Substitutions in a minibinder against a PE domain-containing protein

The site on this PE domain-containing protein mixes exposed apolar side chains with charged and polar ones. A binder must cover the former without stripping water from the latter and leaving them unpartnered. The starting design, a 69-residue minibinder, meets this surface through its first and third helices. All structures and binding effects described here are computed, not measured.

Target sequence: MAEPHITLDPNSLNPVEEKLRGPLEDQLSSALQAATVKIEQGYAGESVEQVTTMLLEQSKAGLHPDIAAGFNPDHEQLRHVAETIVDRA

Starting binder sequence: NEEEEENSSSNSLKALLKRVMKLAKKYKPTVKEMKKEVKKAGKKASEKEKRFVDFLETAIDIVEEEEQS

Folding the sequences together gives this model.
């Protein structure tokens, strides 16, 4: 199961940003999870590196462009998700 | 001289939160129409559109709450 997480220091956020953090993280996580499901369903033997790239591209494709432009997940976390996909296939 | 704000991923998320606030203000007058269009399309609307409109509605409510305070 994909578990994308993006963390932010709550003490660095103003009240509006703090309230927006949860919904934004949910938005990003949903896009990553949808990408994971799609890639698993279409898995045809891609390497872990190829799946990592596919995860990022598909996650961004599921987000509004302005949100996607700021989406910079940790590469190793994406690779870990990709490894899980490849192992489960 | 370069900006070294990448001591944590929080800088990129904070910038994204600022973008979200701008989007909330930009789409505030149209979000109900957008939601109506998504409901009209039903299952034909993409998950991307559904997530974005739901998120916008939430974000607009949050931003409006703060502006009233």

Each trial modifies the best design so far, called the reference, and is compared with it. Residues belong to the binder unless labelled as the target's.

Trial 1. R51Q+I62L alters helix 3, where R51 contacts target S30 and hydrogen-bonds to the target G62 backbone, and I62 lies against target K19 and L20. The pair is predicted to be tolerated, with no clear gain, so the reference stands. L62 keeps both partners, while Q51 only grazes the surface. The arginine's hydrogen bond appears dispensable in this setting.

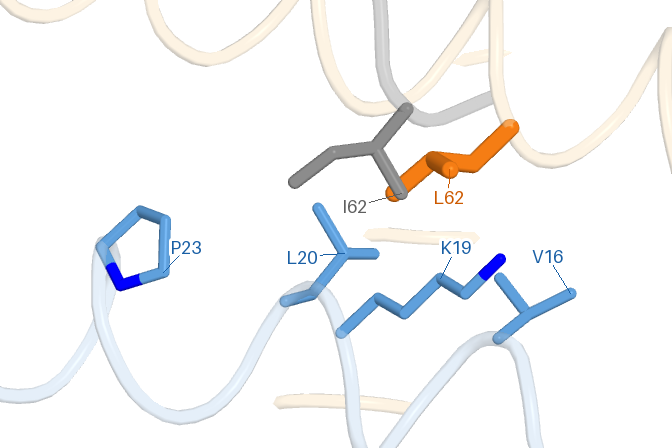
I62L near target K19 and L20, with the old side chain gray, the new one orange and target residues blue. Each close-up shows one of several predicted models, with close polar atoms joined by dashes; some don't hold up in repeat predictions, and the text doesn't count them.

Trial 2. R51H+I62L replaces the same residues, beside target S30 and G62 and target K19 and L20, respectively. The predicted effect is strongly negative. No reliable binding arrangement emerges. Only position 51 differs from trial 1, which implicates histidine; its short, rigid side chain may fit worse than a flexible one.

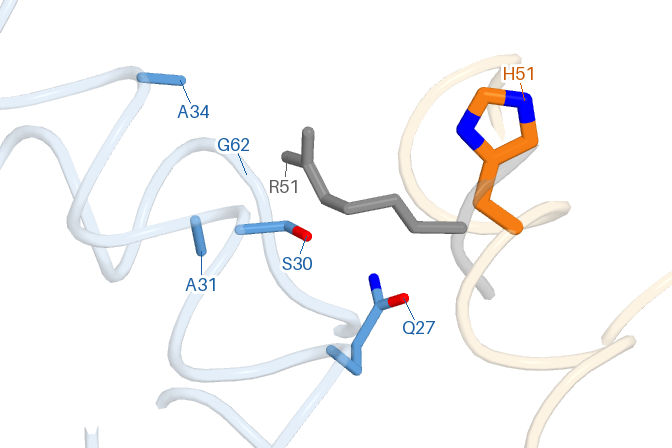
R51H near target Q27, S30 and G62.

Trial 3. E6L+S12K changes E6, an N-terminal strand residue with no stable target contact, and S12 in helix 1, which brushes target G70. The design is predicted to bind more tightly and becomes the reference. L6 nestles among target P4, L32, Q77, L78 and V81 and forms backbone hydrogen bonds with target H5 and T7, while K12 hardly reaches target N72. Apolar burial combined with strand pairing is the likely gain, although neither substitution is tested alone.

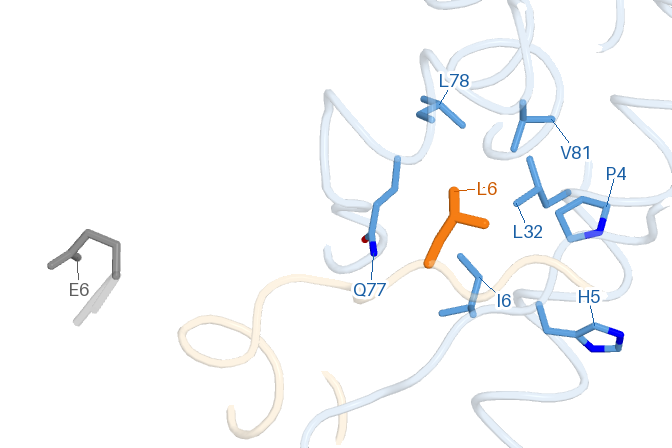
E6L among target L32, L78 and V81, with the old binder superposed on the new pose.

Trial 4. L6M+L23F replaces the leucine in that pocket and a helix 1 leucine touching target H64. The calculation disfavors the pair. M6 keeps its strand pairing but loses target P4 and V81, and F23 lies against target D66. Methionine may fill the pocket less well, or the ring may be a poor neighbor for the carboxylate.

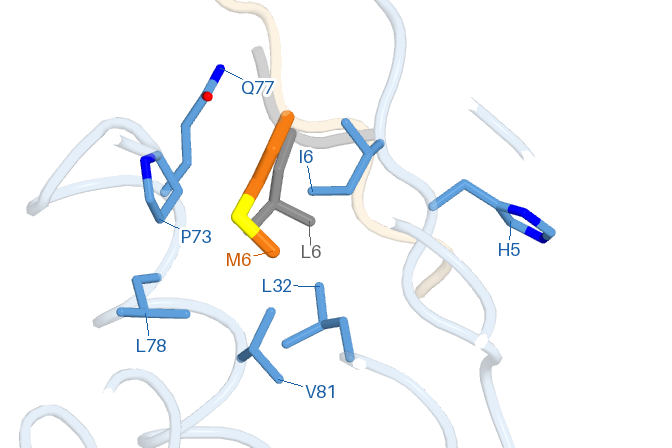
L6M near target I6, L32 and L78.

Trial 5. N1V+N7Q+K14T+I62Y spans much of the interface. N1 hydrogen-bonds to target M1, and the N7 backbone to target D74 and Q77. K14 forms a salt bridge with target E17 and bonds to the target S12 backbone, while I62 touches target K19 and L20. This design is far inferior by the score. Q7 preserves the backbone bonds, but V1 and T14 make little contact, and Y62 trades target K19 for P23. The lost salt bridge is one plausible cause among several.

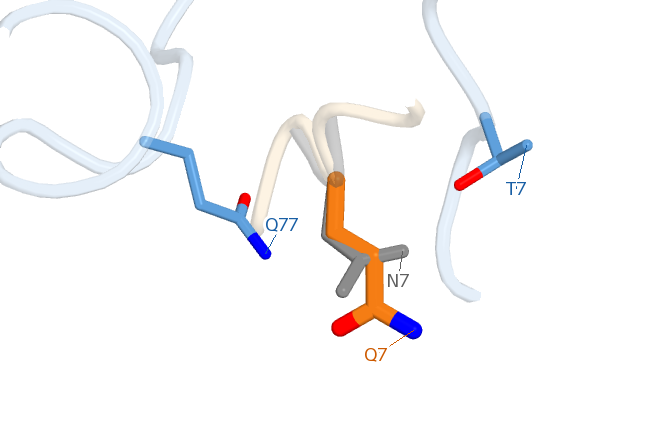
N7Q beside target T7 and Q77.

Trial 6. In R19H+K48W, the outgoing helix 1 arginine rests on target D66, and the helix 3 lysine on target G62 and L63. Binding is predicted to be weaker. H19 still touches target D66 and W48 adds target H64, so the contacts do not explain the decline. Removing two positive charges near an acidic residue may contribute.

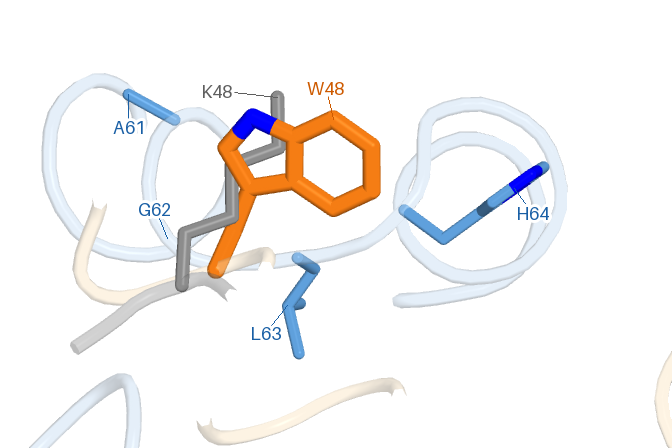
K48W beside target G62, L63 and H64.

Trial 7. L13F+R51L changes a helix 1 leucine touching target L8 and L13, and the arginine that now contacts target Q27, S30, A31 and G62. The predicted effect is negative. F13 extends to target D9, R21 and L24, whereas L51 retains only target Q27 and loses the hydrogen bonds. Crowding at position 13 or lost polarity at 51 could be responsible.

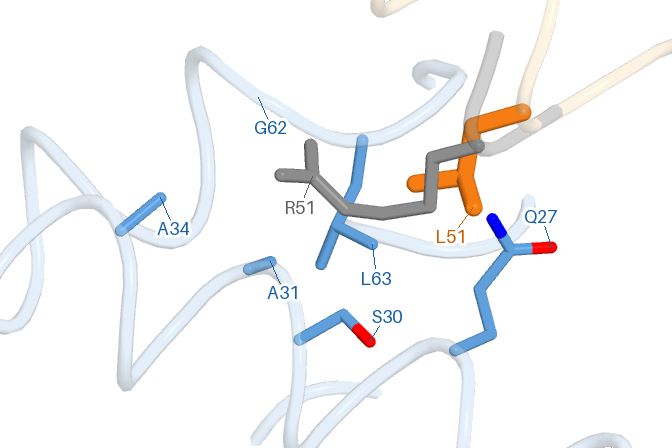
R51L near target Q27, S30 and G62.

Trial 8. K14A+L16K replaces the salt-bridge partner of target E17 and a helix 1 leucine lying on target L24, I67 and G70. The pair is predicted to be severely damaging. A14 and K16 barely meet the target. An ion pair disappears and a charge is introduced at an apolar patch, probably both at a cost.

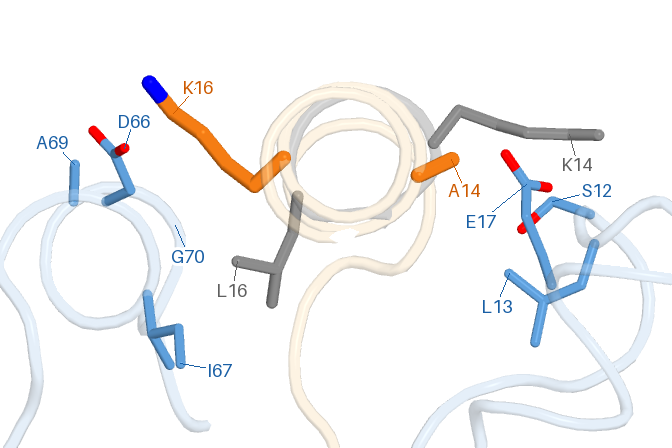
L16K and K14A near target E17, I67 and G70.

Trial 9. E3N+A59V alters a loop glutamate touching target H5 and a helix 3 alanine that scarcely reaches target L20. The calculation favors this design, the new reference. N3 has no lasting contact, while V59 now rests on target L20. The larger apolar side chain probably fills a gap, though removing a negative charge could also help.

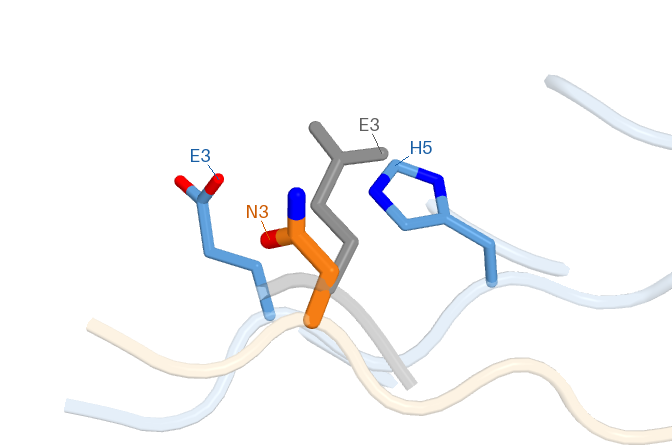
E3N near target E3 and H5.

Trial 10. E5S+V20T changes a strand glutamate hydrogen-bonded to target T7 and Q77, and a helix 1 valine just within reach of target L24. The result is inferior by the score. S5 loses those bonds, and T20 sits loosely near target L20, L24 and I67. A hydroxyl in such apolar surroundings may be costly, but the two effects are not separated.

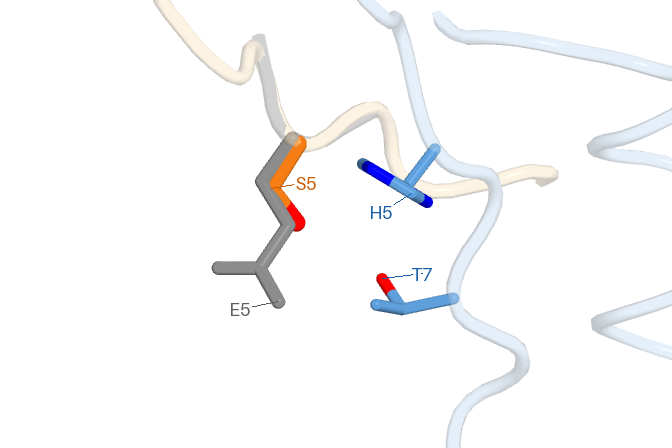
E5S beside target H5 and T7.

Trial 11. R51Y+E66F replaces the arginine bonded to target S30 and G62, and a helix 3 glutamate that touches target V16 and forms a salt bridge with target K19. The design is predicted to bind more weakly. Y51 keeps only target S30 and F66 only target V16, while E65 takes over the salt bridge. That compensation casts suspicion on the ring at 51, without isolating it.

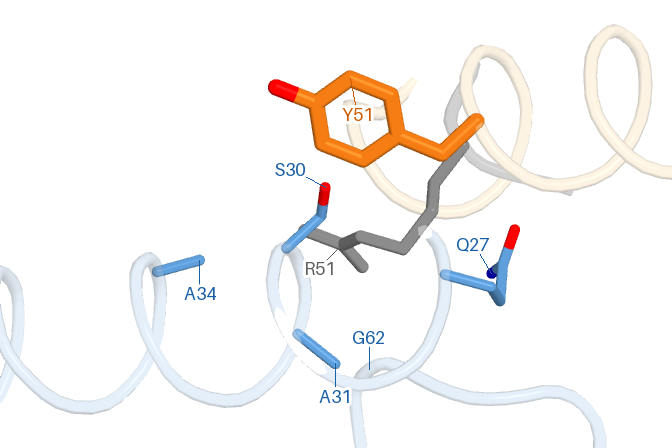
R51Y near target Q27, S30 and G62.

Trial 12. E5R+F55K changes the glutamate bonded to target T7 and Q77, and the helix 3 phenylalanine covering target P23, L24, Q27 and I67. The calculation strongly disfavors it. The binder finds no dependable placement. Exchanging a central aromatic ring for a charge is the likelier cause, although the charge reversal at position 5 may contribute.

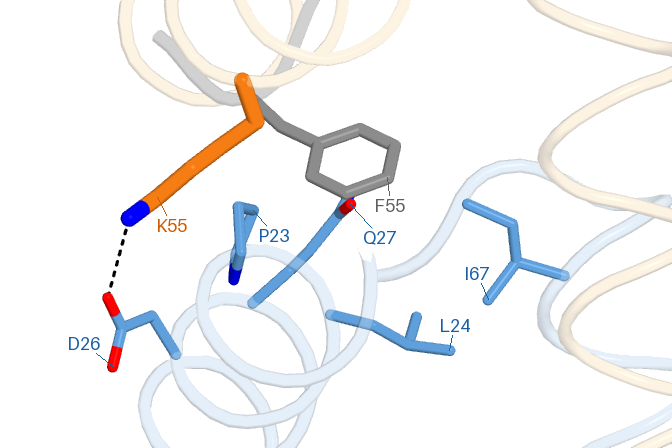
F55K near target P23, L24, Q27 and I67.

Trial 13. E2P+E4S+E5S+L13V replaces three N-terminal glutamates and shortens a helix 1 residue. E2 skims the target's N-terminus, E4 touches target P4 and pairs with the target H5 backbone, E5 bonds to target T7 and Q77, and L13 contacts target L8 and L13. The set is predicted to be advantageous and becomes the reference. S4 keeps its contacts, P2 and S5 make little or none, and V13 retains target L8. Elsewhere, L17 gains target L13 and V20 settles on target L24. Reduced negative charge or closer seating of helix 1 may explain the gain. E5S also appears in trial 10, so it does not by itself decide the outcome.

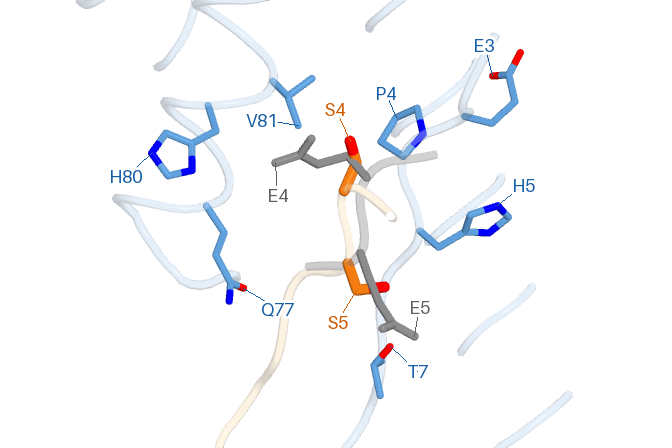
E4S and E5S near target P4, H5 and T7.

Trial 14. S4E+L6E+K12S+E66A changes S4, paired with target H5; L6, in the pocket beside target L32 and L78; K12, marginally near target N72; and E66, bridged to target K19. The predicted effect is neutral, and the reference is retained. A66 keeps only target V16, and S12 grazes target G70. E4 moves to target T7, while E6, close to the like-charged target D9, forms backbone bonds with target D74 and Q77. The strand appears to slide into another register, which may offset losing the leucine.

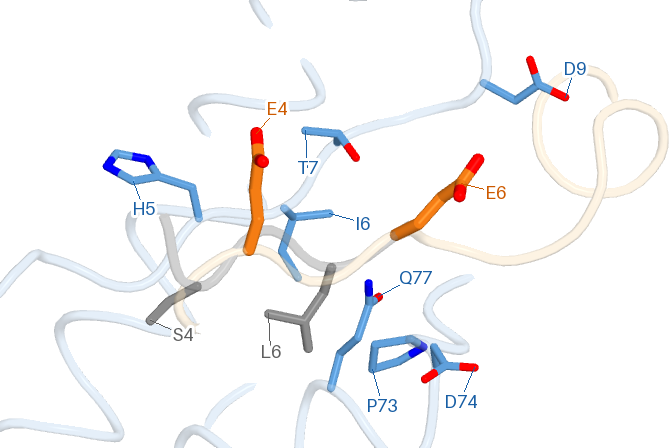
L6E and S4E near target T7, D9, D74 and Q77.

Trial 15. S8R+I62Y replaces a strand serine paired with the target T7 backbone, and the isoleucine on target K19 and L20. The pair is predicted to be damaging. R8 loses the pairing and L6 leaves target L32, although Y62 adds target P23. A disturbed strand may be the cause, but tyrosine at 62 also features in trial 5 and remains suspect.

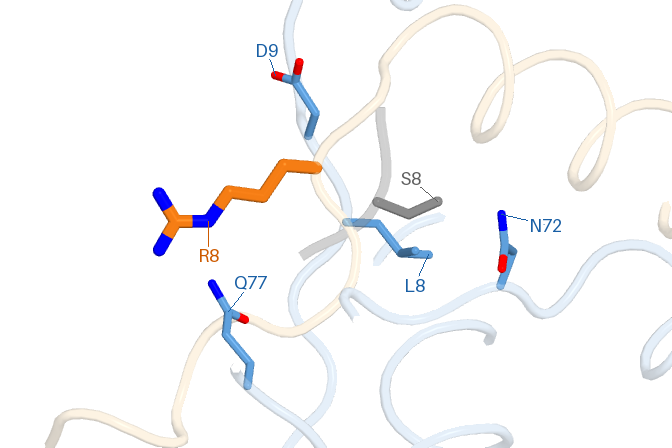
S8R near target L8, D9 and N72.

Trial 16. K12I+V13Y alters adjacent helix 1 residues, the first barely reaching target N72 and the second resting on target L8. Predicted binding is much weaker. I12 now contacts target N72, and Y13 spreads over target L8, D9, L13 and R21, but L17, R19 and L23 each lose a partner. As may also occur in trial 7, a ring at 13 could displace the helix.

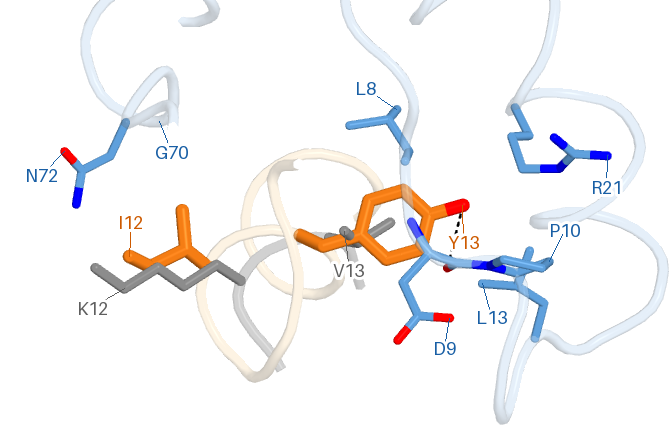
V13Y and K12I near target L8, L13, R21 and N72.

Trial 17. L17A+K48E replaces a helix 1 leucine set among target L13, E17, L20 and L24, and a lysine that lies along target A61, G62 and L63 and bonds to the first one's backbone. The calculation disfavors the pair. A17 hardly reaches the surface, and E48 keeps only target G62. Alanine probably leaves a cavity, and glutamate cannot donate the lysine's hydrogen bond.

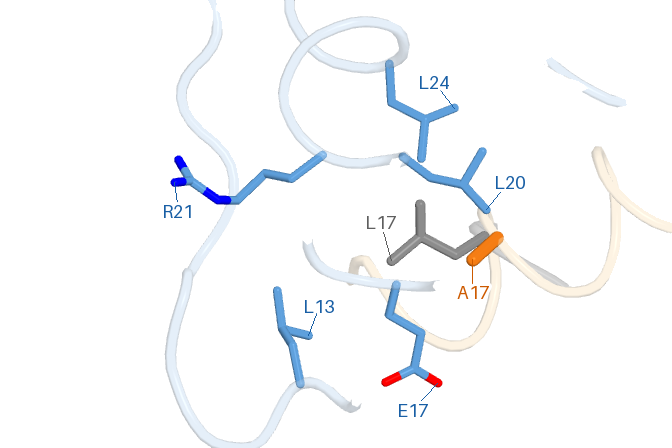
L17A near target L13, L20 and L24.

The best design is that of trial 13, carrying E2P+E3N+E4S+E5S+E6L+S12K+L13V+A59V. It is far superior to the start by the score, and its interface is predicted with confidence.

Final binder sequence: NPNSSLNSSSNKVKALLKRVMKLAKKYKPTVKEMKKEVKKAGKKASEKEKRFVDFLETVIDIVEEEEQS

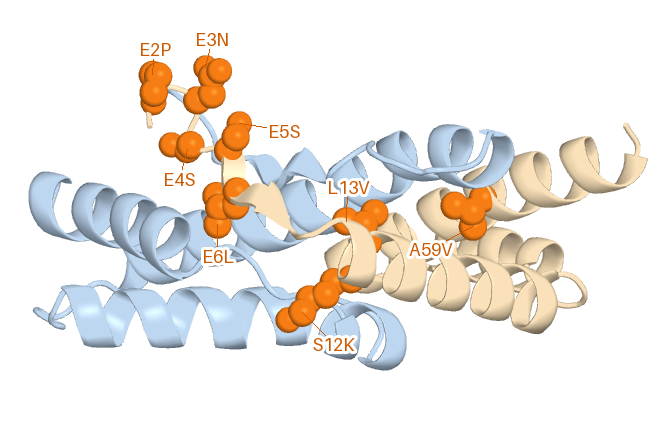
The final complex, with the target pale blue, the binder pale orange and side chains that differ from the start as orange spheres.

The predictions favor an apolar core in which L16, L17, V20, F55, V59 and an aliphatic residue at 62 cover the patch around target L20, P23, L24 and I67. They also favor a less acidic N-terminal segment whose backbone pairs with target H5, T7, D74 and Q77. Leucine at 6 suits the pocket at target L32 and L78, although a shifted strand can apparently do without it. At the rim, the preferred residues are a compact aliphatic one at 13, lysine at 14 opposite target E17, basic ones at 19 and 48, and arginine or glutamine at 51.

The calculations argue against charges at 16 or 55, a hydroxyl at 20, truncation at 17, and rings at 13, 51 or 62, even where a ring adds contacts. Because every trial combines substitutions, most of these single-position preferences remain inferences.